# Substitutions in an antibody Fv against a NIPSNAP domain-containing protein

Target, a NIPSNAP domain-containing protein: MRPPHRLSRGILVDAISQLRMYTIQEGKMAEWLDGWTRGVLPLRRKFGFRIDGAWIVPDGNRFIWILSYDGPDGFEARDAAYYDSPDRKSMTPDPGPLIEKSENWFVTAAIKNPRVE

Starting Fv, numbered sequentially along each chain: VH: QVQLQQSGPRLVRPSQTLSLTCAISGDSVSNTRSPWSWIRQSPSRGLEWLGRTFYFRRWSNDYAVSVKSRITVNPDTSRNQFTLQLNSVTPEDTALYYCARRYRVSVGGTLEKEYYWGQGTLVTVSS VL: QSALTQPASVSGSPGQSITISCTGTSSNIGLYNSVNWYQQHPDKAPKVLLYENSKRPSGVSSRFSGSKSGNTASLTISGLQAEDQADYHCSSWGINSTLVFGGGTKLTVL

Co-folded model of the target and the binder:
């Protein structure tokens, strides 16, 4: 349990970011994009995740996205709550059968974009 | 080495069910990188993809529109095989039937594809 | 009726280059980069020559190359040889999660 002093100071916790790379089943990328855009994306935002980007990799039928979370319960706890939610469990189409392979990595920024004075 | 060995009847009467089996050696039918497919070939229609089964967390199927109402492709994990059932056959279903596998291999961070075919089974639908 | 259109036959002389076309729609060839090309000799199973429009499996000669523009894919065979005489097929994934084939092209080497 985090102590109350974090809230009283108004200090923001740095976001935790995860890169996810999916290999999509051949012939299912169009259904995946539709379902991800209409279901996964808005539900992730409802759970407080920021979507930093999403890309189609032309080679290998792959989809890459990066999501971040800076809430006090932490990325992993919030991710678990997302998957346990009724809305995720009843999501149509079900994302699982559309994916052939899933790979995830926690990532940190390699570059900084500071303001020039 | 992965091999696909087909078996099943070579003559089927109209209106009956065509059933073919594809036995797999050298790998598991539950391999998530290997969709398992049935393809047939006839002089009048050429090559036709019939459908596939695949496993990711659960079994799923995709079927060609032309046969979707009559086809079932089932895995059999206990025998390490998968099957084709095509109901209500007609002479138009006479064809050379192949089972097939597409496998992904990682080579230097690149996913490459390898394709495997069974030996083929000529099925005649006739009275 | 095949979902993808190929010429019924093409011919060429040894040493020449030939091209076989495969035309689909925005719902298959135009949608994905998933064109496969197959070579089939008489009484034999098809062999994959190219996948993902232009990639060659191990053991396939560099004389075989592929490309796609819009809804049309092309197989080019350079330095034509007698053993290239065969049927050639194309396939592509479509929007409805189905694989569709062309009608096939008979290549004659004169």
């Amino acid at each position: 349990m985090r102590p109350p002093h974090r809230l009283s100071r108004g200090i923001l916790v740095d976001a935790i970011s995860q890169l996810r790379m999916y290999t999509i089943q051949e012939g299912k990328m169009a259904e995946w994009l539709d379902g991800w855009t209409r279901g996964v994306l808005p539900l992730r935002r409802k759970f407080g995740f920021r979507i930093d980007g999403a890309w189609i990799v032309p080679d290998g039928n792959r989809f890459i996205w990066i999501l971040s979370y800076d809430g006090p319960d932490g990325f992993e706890a919030r991710d678990a709550a997302y998957y346990d939610s009724p809305d995720r469990k009843s999501m149509t189409p079900d994302p699982g059968p559309l994916i052939e392979k899933s790979e995830n990595w926690f990532v940190t920024a390699a570059i900084k974009n500071p303001r020039v004075e | 080495q992965v091999q696909l060995q087909q078996s099943g009847p070579r003559l089927v009467r109209p209106s009956q069910t065509l059933s073919l089996t594809c036995a797999i050696s050298g790998d598991s039918v539950s391999n998530t990188r290997s969709p398992w497919s049935w393809i047939r070939q006839s002089p009048s229609r050429g090559l036709e993809w019939l459908g596939r089964t695949f496993y990711f967390r659960r079994w799923s199927n995709d079927y060609a529109v032309s046969v979707k109402s009559r086809i079932t492709v089932n895995p059999d994990t206990s025998r390490n095989q998968f099957t084709l059932q095509l109901n209500s056959v007609t002479p138009e279903d006479t064809a050379l039937y192949y089972c097939a596998r597409r496998y992904r291999v990682s080579v230097g961070g690149t996913l490459e594809k390898e394709y495997y075919w069974g030996q083929g089974t000529l099925v005649t639908v006739s009275s | 009726q095949s979902a993808l259109t190929q010429p019924a036959s093409v011919s060429g002389s040894p040493g020449q280059s030939i091209t076989i076309s495969c035309t689909g729609t925005s719902s298959n060839i135009g949608l994905y980069n998933s064109v496969n090309w197959y070579q089939q000799h008489p009484d034999k199973a098809p062999k994959v020559l190219l996948y993902e429009n232009s990639k060659r499996p191990s053991g396939v000669s560099s004389r075989f190359s592929g490309s796609k523009s819009g809804n049309t894919a092309s197989l080019t065979i350079s330095g034509l040889q007698a053993e290239d005489q065969a049927d050639y097929h194309c396939s592509s994934w479509g929007i409805n999660s189905t694989l569709v084939f062309g009608g096939g092209t008979k290549l004659t080497v004169l």

All structures and binding changes described here were predicted by computation, and none was measured.

Round 1. Methionines replaced VH Phe56 and Ser60, and lysine replaced VL Trp93. The phenylalanine had rested on target Gly96, Ile99 and Glu100, the serine had grazed target Pro97, and the tryptophan had covered target Glu26 and Gly27. In predicted binding, the starting design held a large advantage. The variant could not be placed reliably, and no single substitution could be blamed.

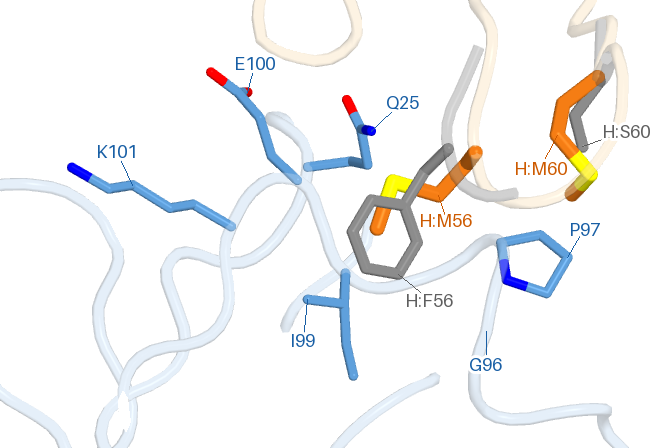
Methionines in place of VH Phe56 and Ser60, overlaid on the earlier pose near target Gly96, Pro97 and Ile99, with old side chains gray, new ones orange and target residues blue. In every panel, a dashed line is a polar contact in that particular model; a bond that most other predictions lack is treated as absent in the text.

Round 2. In VH, glutamate replaced Phe54, lysine Arg102 and aspartate Leu111. The old residues had, respectively, lain against target Gln25 and Lys28, formed salt bridges with target Glu26 and Glu100, and touched target Arg62. Predicted affinity turned out far lower. No dependable complex emerged, and the three effects could not be separated.

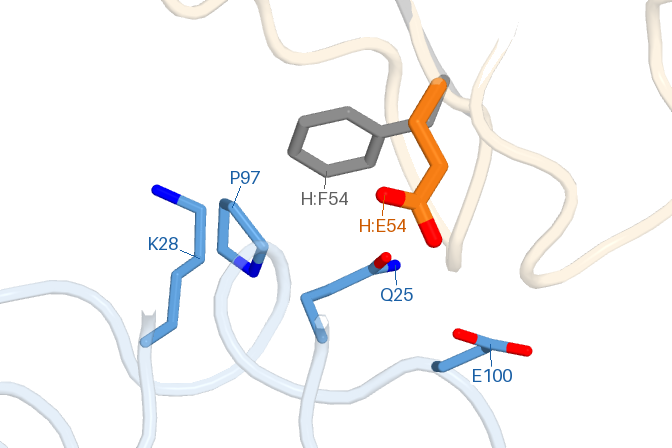
Glutamate in place of VH Phe54, overlaid on the earlier pose near target Gln25 and Lys28.

Round 3. Glutamine was put in place of VH Arg52, which had hydrogen-bonded to the backbone of target Glu26 while sitting near the like charge of target Lys28. The Fv ended up binding far worse in the model. Its position was uncertain, but arginine's hydrogen bond may have outweighed any repulsion.

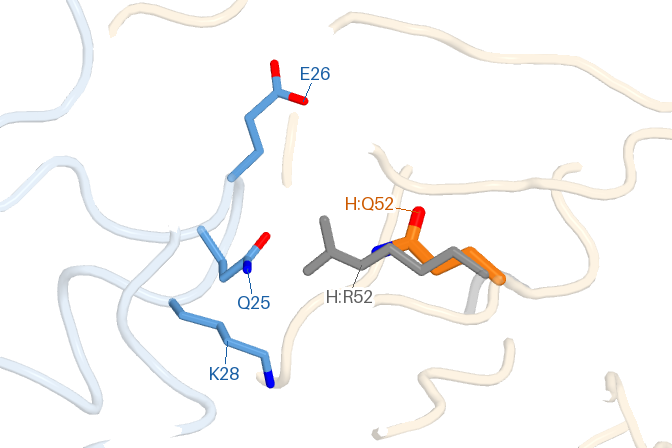
Glutamine in place of VH Arg52, overlaid on the earlier pose near target Glu26 and Lys28.

Round 4. Aspartate replaced VH Arg102, the salt-bridge partner of target Glu26 and Glu100. This substitution was predicted to disfavor binding strongly. No reliable structure resulted, though a carboxylate facing two glutamates would probably be repelled.

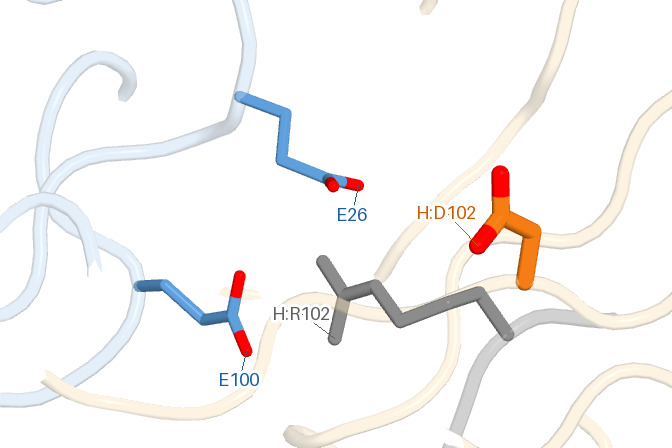
Aspartate in place of VH Arg102, overlaid on the earlier pose near target Glu26 and Glu100.

Round 5. Asparagine in place of VH Arg102 presented a neutral side chain to the same two glutamates. Introducing it greatly decreased predicted affinity, again without a trustworthy complex. Avoiding repulsion thus seemed insufficient: the site probably needed arginine's charge, its reach or both.

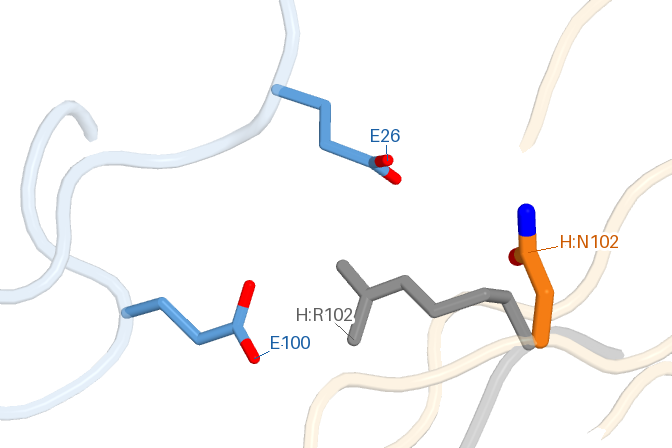
Asparagine in place of VH Arg102, overlaid on the earlier pose near target Glu26 and Glu100.

Round 6. Asparagine replaced VH Phe56, whose ring had lain on target Gly96, Ile99 and Glu100. Against the starting design, the predicted advantage went to the variant, which became the working design. VH Asn56 touched target Pro97 and hydrogen-bonded to the backbone there and at target Ile99, while VH Arg57 gained contact with target Gly96. This exposed backbone apparently suited a small amide better than a nonpolar ring.

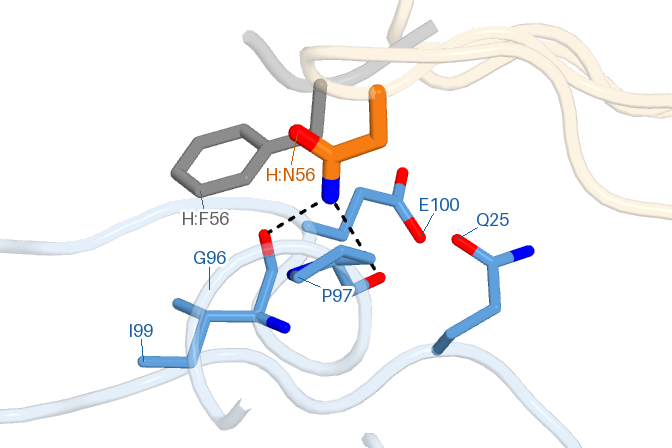
Asparagine in place of VH Phe56, with target Gly96, Pro97 and Ile99.

Round 7. Phenylalanine replaced VL Trp93, which had covered target Glu26 and Gly27. Computed affinity fell far below that of the working design. The new contacts could not be established, but the smaller ring may have covered too little of this target loop.

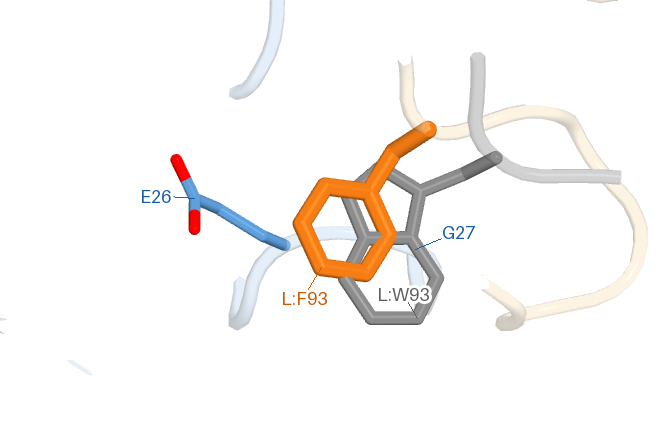
Phenylalanine in place of VL Trp93, with target Glu26 and Gly27.

Round 8. Serine was put in place of VH Arg104, which had leaned on target Glu100 and formed a salt bridge with it. The Fv ended up with better predicted binding and became the working design. The serine hydrogen-bonded to target Glu100, VH Arg57 gained a salt bridge to target Asp94, and VH Ser106 gained a hydrogen bond to target Lys101. A short polar side chain probably let the neighboring loops settle while still holding the glutamate.

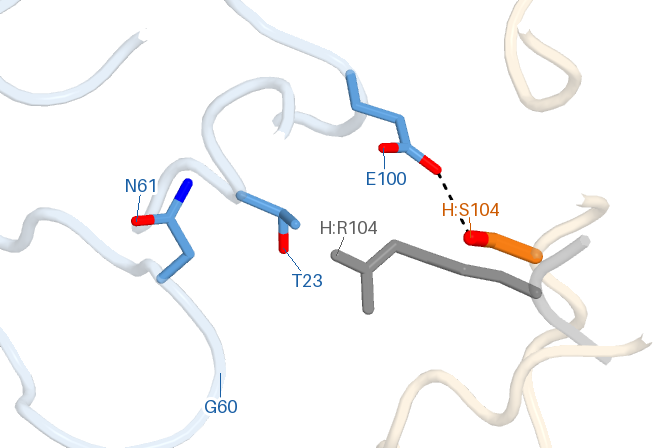
Serine in place of VH Arg104, with target Thr23 and Glu100.

Round 9. Leucine replaced VL Tyr32, which had touched target Gly27 and hydrogen-bonded to the backbone there and at target Ala30. The substitution strongly disfavored modelled binding. Leucine only brushed target Ile56 and Asn61, and hydrogen bonds from VH Arg102 to target Gln25 and VH Ser106 to target Lys101 disappeared. Tyrosine's reach and hydroxyl likely helped seat the wider interface.

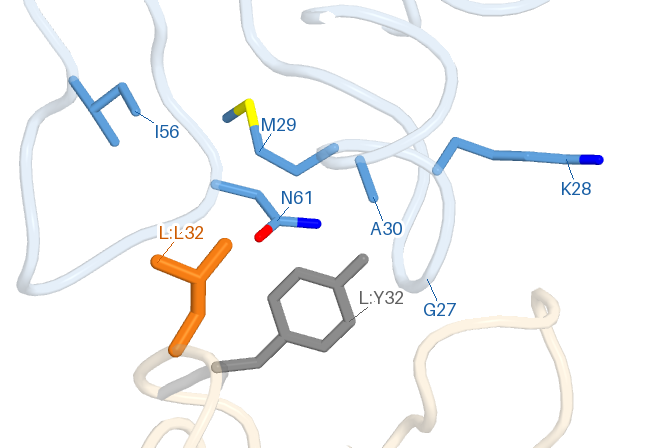
Leucine in place of VL Tyr32, with target Gly27, Ala30, Ile56 and Asn61.

Round 10. Lysine replaced VH Arg57, isoleucine VH Leu111 and arginine VL Ser97. Arg57 had paired with target Asp94 and touched Gly96, Leu111 had met target Thr23 and Lys101, and Ser97 had hydrogen-bonded to the backbone of target Gly27. Introducing the three sharply decreased expected affinity. With no credible complex, the cause remained unresolved.

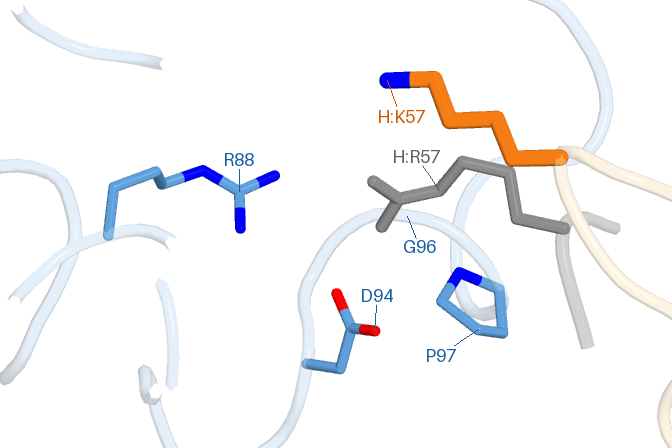
Lysine in place of VH Arg57, with target Arg88, Asp94 and Gly96.

Round 11. Glycine replaced VH Ser104, a hydrogen-bond partner of target Glu100. The working design held a wide advantage in predicted binding. Glycine made no lasting target contact, and the salt bridge between VH Arg57 and target Asp94 was lost. Serine's benefit therefore seemed to involve more than small size, perhaps its hydroxyl or a less flexible backbone.

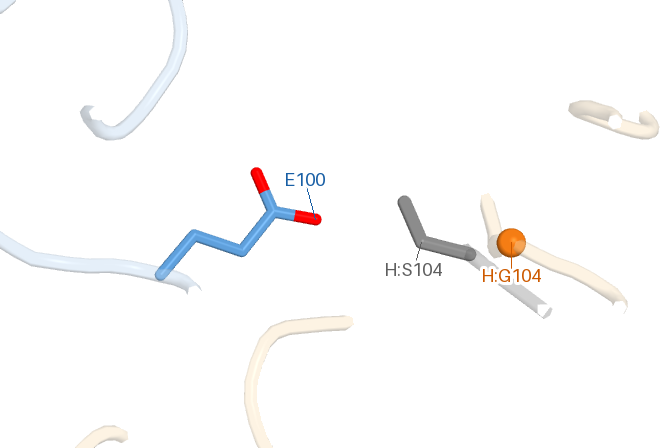
Glycine in place of VH Ser104, with target Glu100.

Round 12. Glutamine was put in place of VH Tyr103, which had made no consistent target contact. Predicted affinity turned out lower. Glutamine made none either, although contacts shifted elsewhere and VH Arg102 lost its hydrogen bond to target Gln25. Direct contacts did not explain the result; the tyrosine may have supported the shape of its loop.

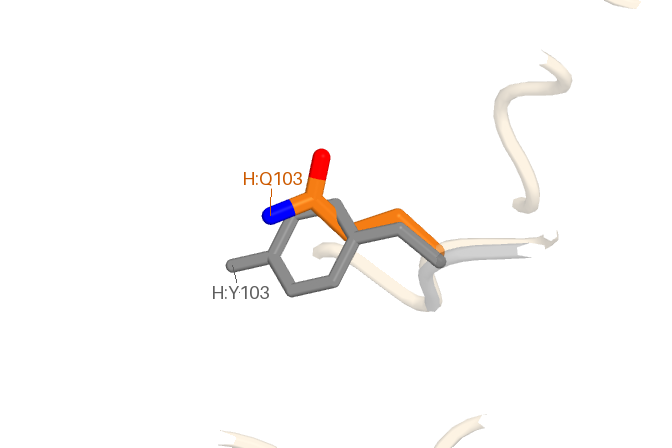
Glutamine in place of VH Tyr103, with no target residue near enough to be drawn.

Round 13. Glutamine replaced VL Ser97, which had hydrogen-bonded to the backbone of target Gly27 and touched target Lys28. In the model, the Fv ended up binding worse. Glutamine hydrogen-bonded to target Lys28 and Glu31, but both this position and VL Tyr32 lost their bonds to target Gly27. Those backbone bonds were possibly worth more than their replacements.

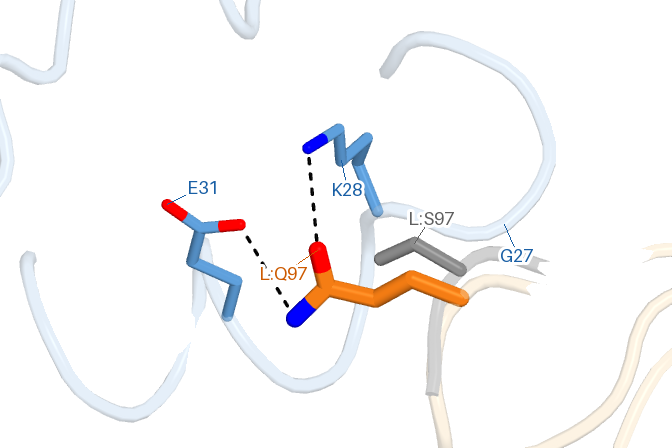
Glutamine in place of VL Ser97, with target Gly27, Lys28 and Glu31.

Round 14. Asparagine replaced VH Phe54, aspartate VH Ser106 and histidine VL Trp93. The two aromatic residues had lain along target Gln25 to Lys28, and the serine had hydrogen-bonded to target Lys101. The combination was computed to disfavor binding heavily. No reliable placement was found; reduced aromatic surface was a plausible cause, but was not isolated.

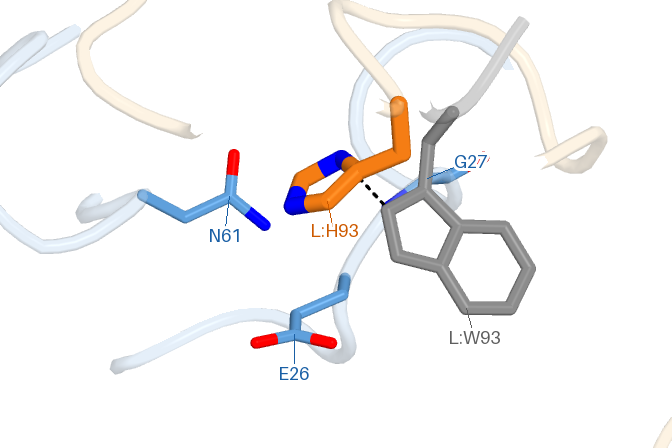
Histidine in place of VL Trp93, with target Glu26, Gly27 and Asn61.

Round 15. Isoleucine replaced VH Ser60, glutamate VH Ser106 and threonine VL Gly94. Ser60 had grazed target Pro97, Ser106 had hydrogen-bonded to target Lys101, and Gly94 had scarcely reached target Gly27. Introducing the three increased predicted affinity, and all were kept. Isoleucine rested against target Pro97 and glutamate formed a salt bridge with target Lys101, while threonine's contact stayed marginal. Nonpolar contact and charge pairing may both have helped, though neither was tested alone.

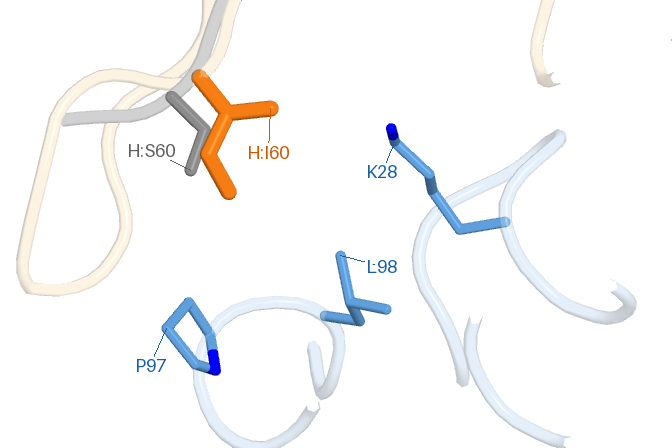
Isoleucine in place of VH Ser60, with target Lys28, Pro97 and Leu98.

The best design carried VH Asn56, Ile60, Ser104 and Glu106 with VL Thr94, and was predicted to bind far better than the start.

Final Fv: VH: QVQLQQSGPRLVRPSQTLSLTCAISGDSVSNTRSPWSWIRQSPSRGLEWLGRTFYNRRWINDYAVSVKSRITVNPDTSRNQFTLQLNSVTPEDTALYYCARRYSVEVGGTLEKEYYWGQGTLVTVSS VL: QSALTQPASVSGSPGQSITISCTGTSSNIGLYNSVNWYQQHPDKAPKVLLYENSKRPSGVSSRFSGSKSGNTASLTISGLQAEDQADYHCSSWTINSTLVFGGGTKLTVL

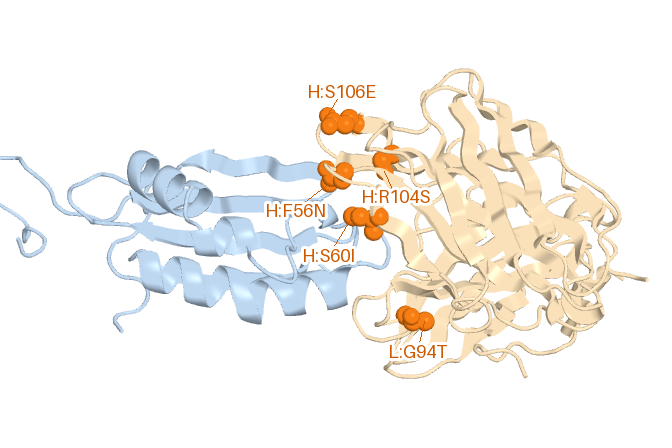
The final complex, with the target pale blue, the Fv pale orange and side chains differing from the start as orange spheres.

Overall, the predictions favored arginine at VH 102 for target Glu26 and Glu100, with VH Arg52 and VL Tyr32, Trp93 and Ser97 supplying hydrogen bonds and aromatic cover along target Glu26 to Ala30. They preferred compact polar side chains at VH 56, facing the backbone of target Pro97 and Ile99, and at VH 104, facing target Glu100. A nonpolar residue at VH 60 and glutamate at VH 106 were supported only within a combination. The predictions weighed against short acidic or neutral residues at VH 102, smaller side chains at VL 32 and 93, glycine at VH 104, and glutamine at VH 52, VH 103 or VL 97.